The target is an FeS-binding protein from an unclassified Nitrospirota bacterium, possibly a single domain of it.

Target sequence: MRRKVYLTFPRHLIQKSLIYQVGHQFEVVTNIRCASVTEDLGLVGLEFEGEPSEIKAALNFLEAEGVKVEPVVMDVVE

Starting minibinder, the first template: SPELAIDVIRYYLKYFEKNARKKLEKLIKEAEKNPAALEEIAEALEEIARNGGKLIIDPNMSPEEIYQFLKFIAIMVRGLVNQ

Predicted complex (target, then binder):
Amino acid sequence: MRRKVYLTFPRHLIQKSLIYQVGHQFEVVTNIRCASVTEDLGLVGLEFEGEPSEIKAALNFLEAEGVKVEPVVMDVVE
Amino acid sequence: SPELAIDVIRYYLKYFEKNARKKLEKLIKEAEKNPAALEEIAEALEEIARNGGKLIIDPNMSPEEIYQFLKFIAIMVRGLVNQ
């Protein structure tokens, strides 16, 4: 499954290598599609490839660390 | 930690064009021997970002997208080096 999200990092979380950690803690492949950096925030378009349960776990991890997660592709399951 | 910083930088090498990747790999080998050399990697990334270095991952990336990507990586690496 491929799933794209927008991640919004508070500046201090950029320095924690969270995308690297996701790629090593979960059975997912990550591909950064775009980035935009201001003084206060980092916005990253991130594409995941992996099993839906692994992608969900990775997104939950990022949210727990304080990253804002916004899906780009809506789920087809209600 | 210096080991984490090296692994993170290595994880991101896939986004760099061949010449930049080769230069970064050389600096990584130096940093494996002497963690103080991580400063040179952080400086190299900041310089690449300032001068509009090239990424060869997506032929559709605009120069502005490349700059923003490099800036994101440079900020992250600088943070890891300074911890």

All structures and binding effects here are model predictions, and experiments might show otherwise.

## Candidate 1

Q68T, F69L and F72M alter the binder's helix 4. Q68 touches target S36 and hydrogen-bonds to the V37 backbone, F69 meets target I32, and F72 rests against target I14, A35, V37 and V44. What is the predicted binding outcome?

A large reduction. No reliable complex emerges. All three side chains shrink, which may leave this mostly hydrophobic patch poorly filled.

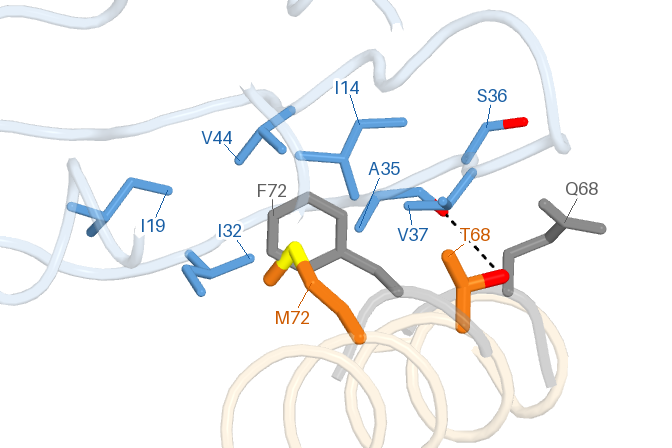
Binder F72M and Q68T near target I14, I32, S36 and V37, with old side chains gray, new ones orange and target residues blue. Here and below, any dashes link polar atoms that lie close in one sampled model; the text counts only contacts that most of the models share.

## Candidate 2

Y11H replaces a helix 1 tyrosine that lies against target I19, Y20 and H24 and hydrogen-bonds to T30. I75V shortens a helix 4 residue that grazes target R11, I14, Q15 and V37. What effect is expected?

Binding is expected to diminish sharply. The binder's placement becomes uncertain, perhaps because both replacements offer less nonpolar surface.

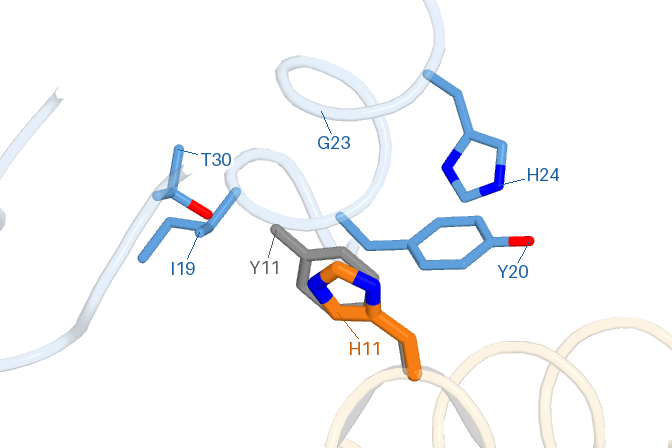
Binder Y11H beside target I19, Y20, H24 and T30.

## Candidate 3

G79A and Q83G change the binder's C-terminal end, where G79 brushes target Q15 and Q83 hydrogen-bonds to that residue's backbone. What happens to predicted binding?

It probably deteriorates greatly. A79 settles against target Q15, but G83 holds no lasting contact, and binder V8, F72 and M76 lose target S17, A35 and I14, respectively. The added methyl group or the missing hydrogen bond may shift the binder.

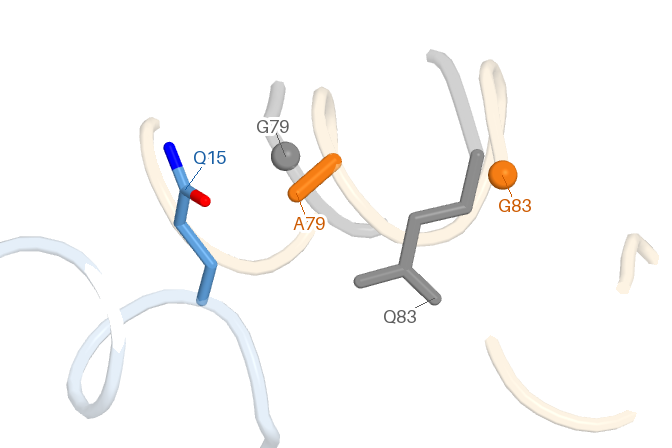
Binder G79A and Q83G near target Q15.

## Candidate 4

L4I and D7E alter helix 1 residues that touch target Y20, while F72W enlarges the ring facing target I14, A35, V37 and V44. Is predicted binding up, down or flat?

Far down. The model finds no convincing way to dock the binder. Tryptophan may be too bulky here, though the helix 1 substitutions could also contribute.

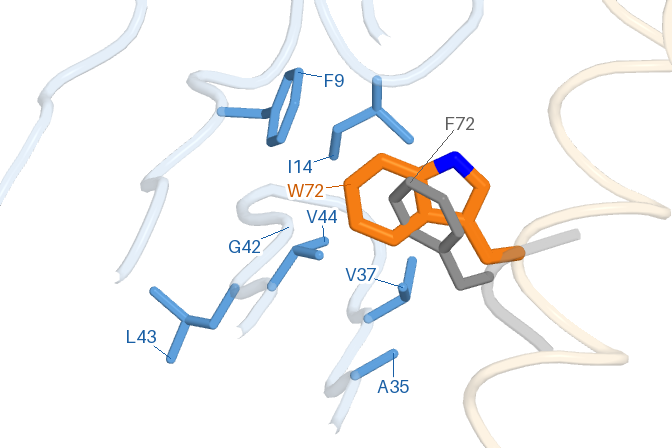
Binder F72W among target F9, I14, A35, V37 and V44.

## Candidate 5

K71E reverses the charge of a helix 4 lysine lying against target V37. Q83R replaces the glutamine bonded to the target's Q15 backbone. What is the modelled outcome?

A large reduction, with no dependable bound arrangement. Glutamate has less hydrocarbon to lay against valine, and arginine could be repelled by nearby target K16.

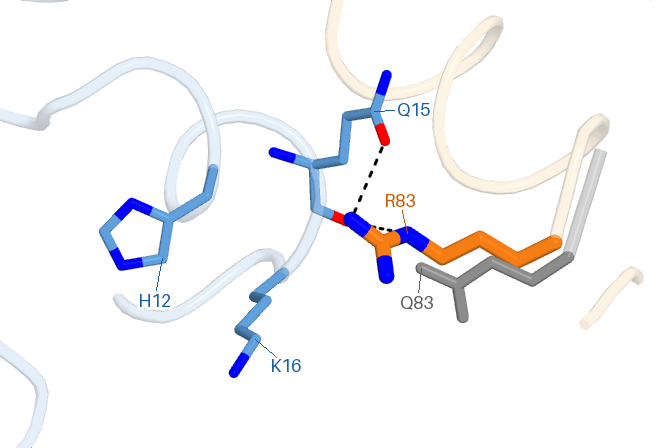
Binder Q83R near target H12, Q15 and K16.

## Candidate 6

D58S changes a loop residue with no lasting target contact. In helix 4, F69H replaces the ring against target I32, and M76E the side chain against target I14 and S17. How is binding expected to respond?

It is expected to weaken greatly. The complex cannot be modelled with confidence. A polar ring and a negative charge beside isoleucines are plausibly costly to shield from water.

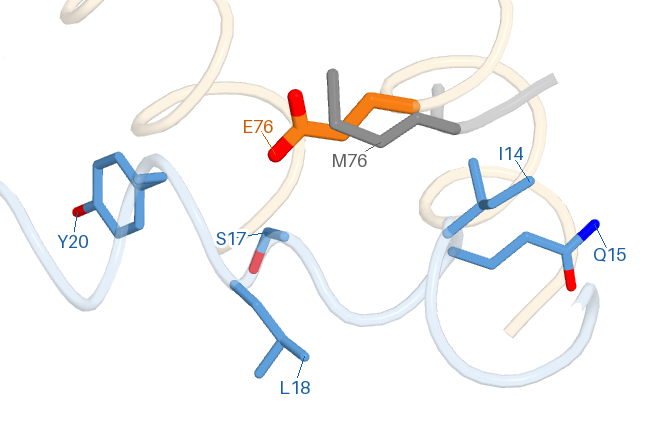
Binder M76E near target I14, Q15, S17 and Y20.

## Candidate 7

I57Y, in a loop, and E65Q, in helix 4, change residues without steady target contacts. F69I replaces the ring against target I32. What happens to binding in the model?

It probably improves, and this candidate becomes the template. Y57 reaches target N31, I69 touches target I32 and C34, and Q65 still has no stable partner. Elsewhere, binder Y11 gains target G23, Q68 gains A35, and K71 bonds to the V37 backbone, while binder Y12 loses target I32 and F72 loses A35.

Wider coverage of the target's strands may explain the gain, though no substitution is isolated. Leucine at 69 accompanied a loss in candidate 1, so a smaller hydrophobic residue is no guarantee.

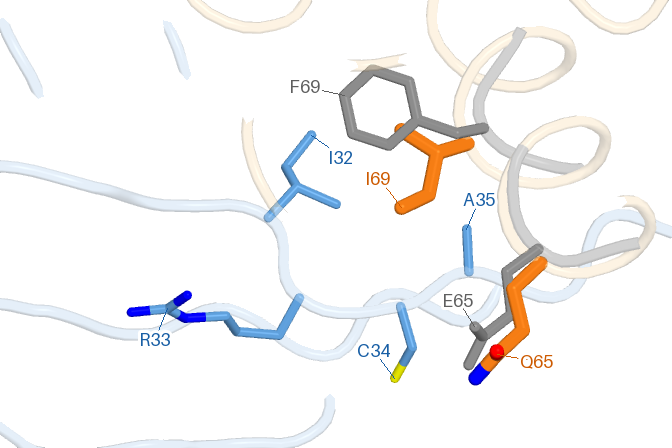
Binder F69I and E65Q beside target I32, R33, C34 and A35.

## Candidate 8

D7P changes a helix 1 residue touching target Y20, and L80F a helix 4 residue touching target S17. F72Y adds a hydroxyl to the ring now surrounded by target F9, I14, I19, I32, V37 and V44. Up, down or flat for predicted binding?

Steeply down. P7 and F80 keep their partners and binder M76 gains target S17, but Y72 loses target F9 and V37, and binder L4 leaves target Y20. The hydroxyl may suit this hydrophobic pocket poorly, and proline may distort helix 1.

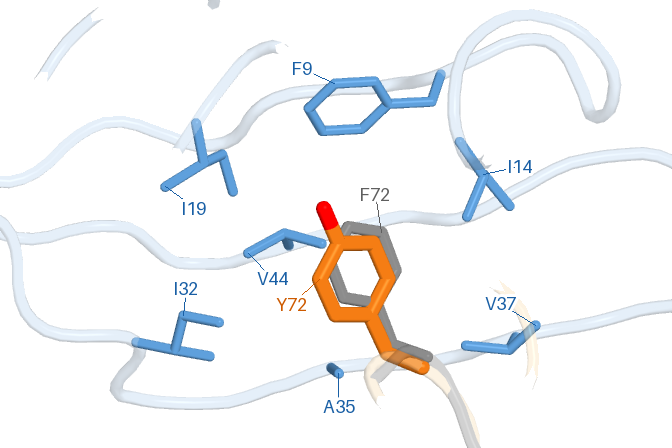
Binder F72Y among target F9, I14, I19, I32, V37 and V44.

## Candidate 9

Y15N replaces a helix 1 tyrosine that touches target I32 and hydrogen-bonds to its backbone. I69A trims the residue against target I32 and C34, and L80T the one against target S17. What outcome is predicted?

A large reduction in binding. No trustworthy complex forms, plausibly because the shorter side chains uncover target I32 from two sides.

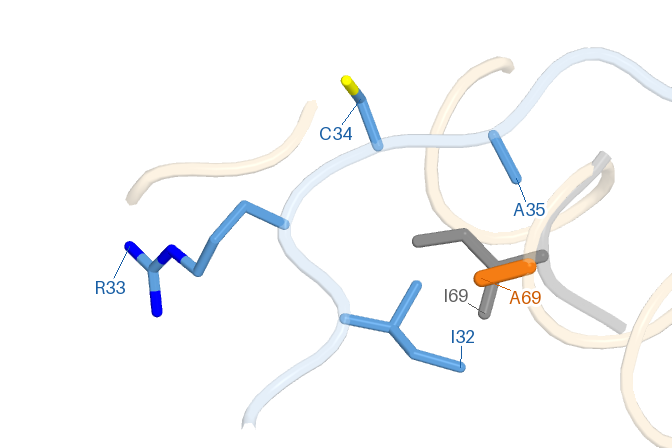
Binder I69A beside target I32, R33, C34 and A35.

## Candidate 10

Y15K puts lysine in place of that same tyrosine at target I32. M76Q replaces the methionine touching target I14. What is the expected effect?

Binding is expected to strengthen, making this the new template. K15 hydrogen-bonds to target N31 and the T30 backbone. Q76 touches target I14 and S17 and bonds to the I14 backbone. The binder's loop also engages target R33, through a backbone hydrogen bond from Y57, a salt bridge from D58 and packing by M61. Binder V8 loses target S17, Y11 loses I19, and K14 gives up its bond to T30.

The new polar contacts probably outweigh these losses, although the credit cannot be divided. Lysine reaches farther than the asparagine tried at 15, and glutamine can donate a hydrogen bond to a backbone carbonyl, unlike the glutamate tried at 76.

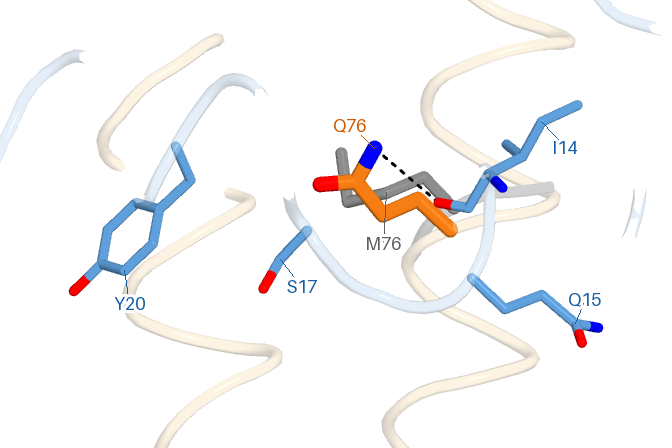
Binder M76Q beside target I14, Q15, S17 and Y20.

## Candidate 11

Y11M replaces the tyrosine now touching target Y20, G23 and H24 and bonded to T30. N34D and E64S change binder residues in a loop and helix 4 that lack steady target contacts. What happens to predicted binding?

It probably improves, and the template now carries all three substitutions. M11 keeps only target Y20, while D34 and S64 remain unengaged. Binder Q76 trades its contact with target S17 for a bond to the K16 backbone, and binder L80 also reaches target K16.

Methionine, more flexible and hydrophobic than the histidine tried earlier, may let the binder settle differently. The contacts alone do not clearly explain the gain.

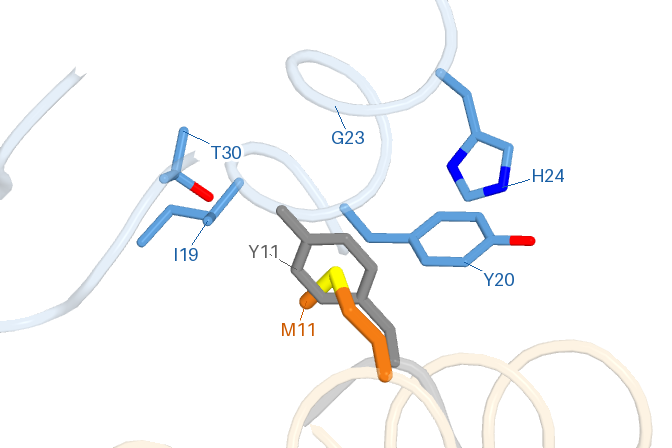
Binder Y11M near target I19, Y20, G23, H24 and T30.

## Candidate 12

F72M removes the ring nestled among target F9, I14, I19, I32 and V44. Q83R changes the terminal residue, which now only skims target Q15. Does modelled binding go up, down or stay flat?

Far down, with no credible docked structure. Methionine may fill the pocket less well than a flat ring, but both substitutions appeared in earlier losses and neither is tested alone.

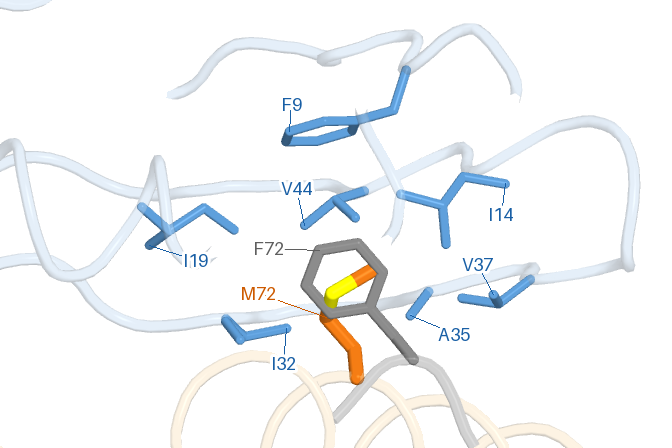
Binder F72M among target F9, I14, I19, I32 and V44.

## Candidate 13

Y57Q replaces the loop tyrosine that lies along target N31, I32 and R33, hydrogen-bonding to the I32 backbone and, through its own backbone, to R33. K71R changes the lysine against target V37. What is the predicted outcome?

A large reduction. The binder has no well-defined position on the target. Glutamine probably cannot replace the ring's broad surface, though arginine may share the blame.

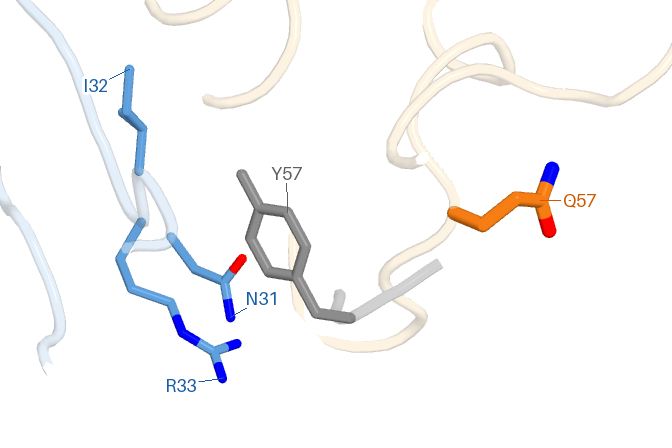
Binder Y57Q, overlaid on the template's bound structure, beside target N31, I32 and R33.

## Candidate 14

D58E lengthens the acid paired with target R33, K71R replaces the lysine against target V37, and L80A shortens the leucine against target K16 and S17. What effect on binding is expected?

It is expected to diminish greatly. E58 keeps the salt bridge, R71 bonds to the target's V37 backbone, and A80 only grazes target Q15. Binder I69 gains target C34, and I75 shifts from target R11 to Q15. Binder F72 loses target I14, and Q76 loses its bond to that residue's backbone. Removing leucine's support or adding arginine's bulk may unseat helix 4.

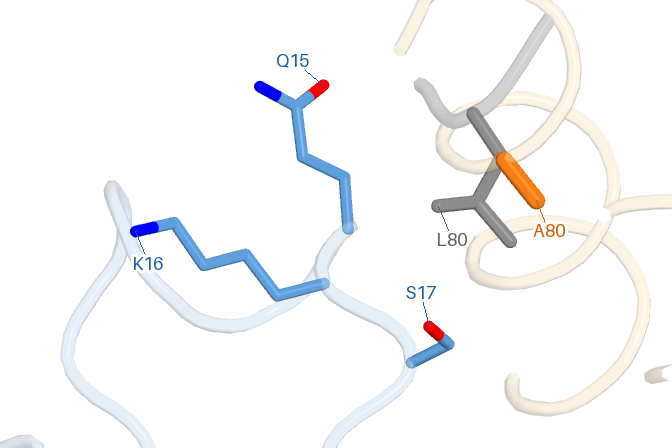
Binder L80A near target Q15, K16 and S17.

## Candidate 15

L55F enlarges a loop residue with no lasting target contact, and K71R again replaces the lysine against target V37. What happens to computed binding?

It probably deteriorates badly. F55 stays unengaged and R71 makes only glancing contact with target V37. Binder I69 gains target C34, but Q65 loses both that residue and a bond to the target's A35 backbone. Arginine is a suspect, since every candidate carrying it at 71 fares poorly, but F55 could disturb the binder's loop.

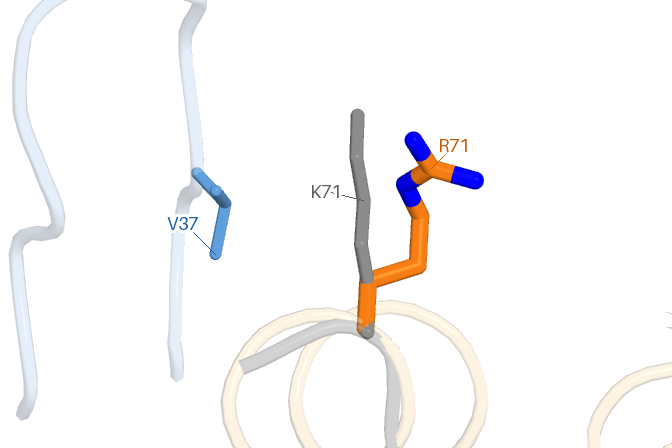
Binder K71R beside target V37.

## Candidate 16

Y12I replaces a helix 1 ring that again touches target I32. K15Y restores the original tyrosine in place of the lysine bonded to target T30 and N31. Is predicted binding up, down or flat?

Sharply down, and the docking is unresolved. Tyrosine at 15 served in earlier templates, so the cause may be the loss of lysine's bonds in this setting, the smaller residue at 12, or both.

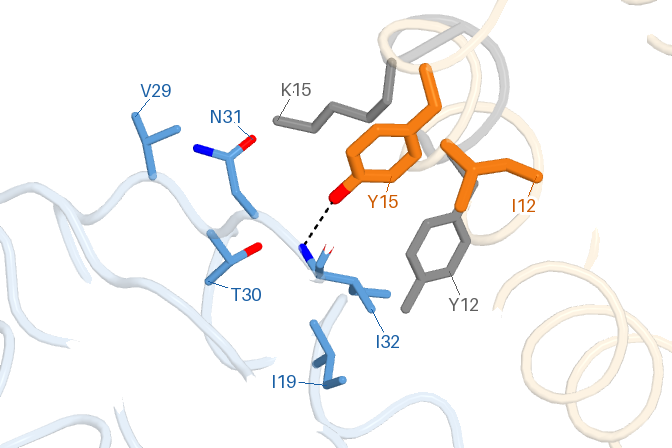
Binder K15Y and Y12I near target I19, T30, N31 and I32.

## What the target favors

The best design is candidate 11, which carries Y11M, Y15K, N34D, I57Y, E64S, E65Q, F69I and M76Q. Its interface is modelled with confidence, and its predicted binding is far better than the starting design's.

Final sequence: SPELAIDVIRMYLKKFEKNARKKLEKLIKEAEKDPAALEEIAEALEEIARNGGKLIYDPNMSPSQIYQILKFIAIQVRGLVNQ

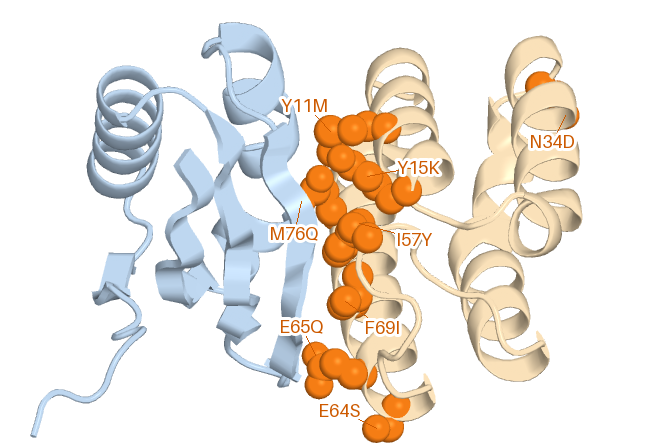
The final complex, with the target pale blue, the binder pale orange and side chains that differ from the start as orange spheres.

The predictions favor a hydrophobic center. Binder F72 fills the pocket formed by target F9, I14, I19, I32 and V44, with binder Y12 and I69 against target I32 and binder I75 against target R11 and I14. Nearby, binder L4, D7, V8 and M11 cover target Y20, K71 lies against target V37, and L80 meets target K16 and S17.

Around this center, the predictions favor side chains that reach the target's exposed backbone: lysine at binder 15 for target T30, tyrosine at 57 for I32, and glutamines at 65, 68 and 76 for A35, V37 and the I14–K16 stretch. An acid at binder 58 complements target R33.

The predictions argue against replacing F72 with methionine, tryptophan or tyrosine, against glutamate or arginine at 71, and against small residues at 69 or 80. Glutamine at 57, glutamate at 76 and proline in helix 1 also accompany large predicted losses. Because every candidate combines substitutions, these preferences are inferences from the combinations tried.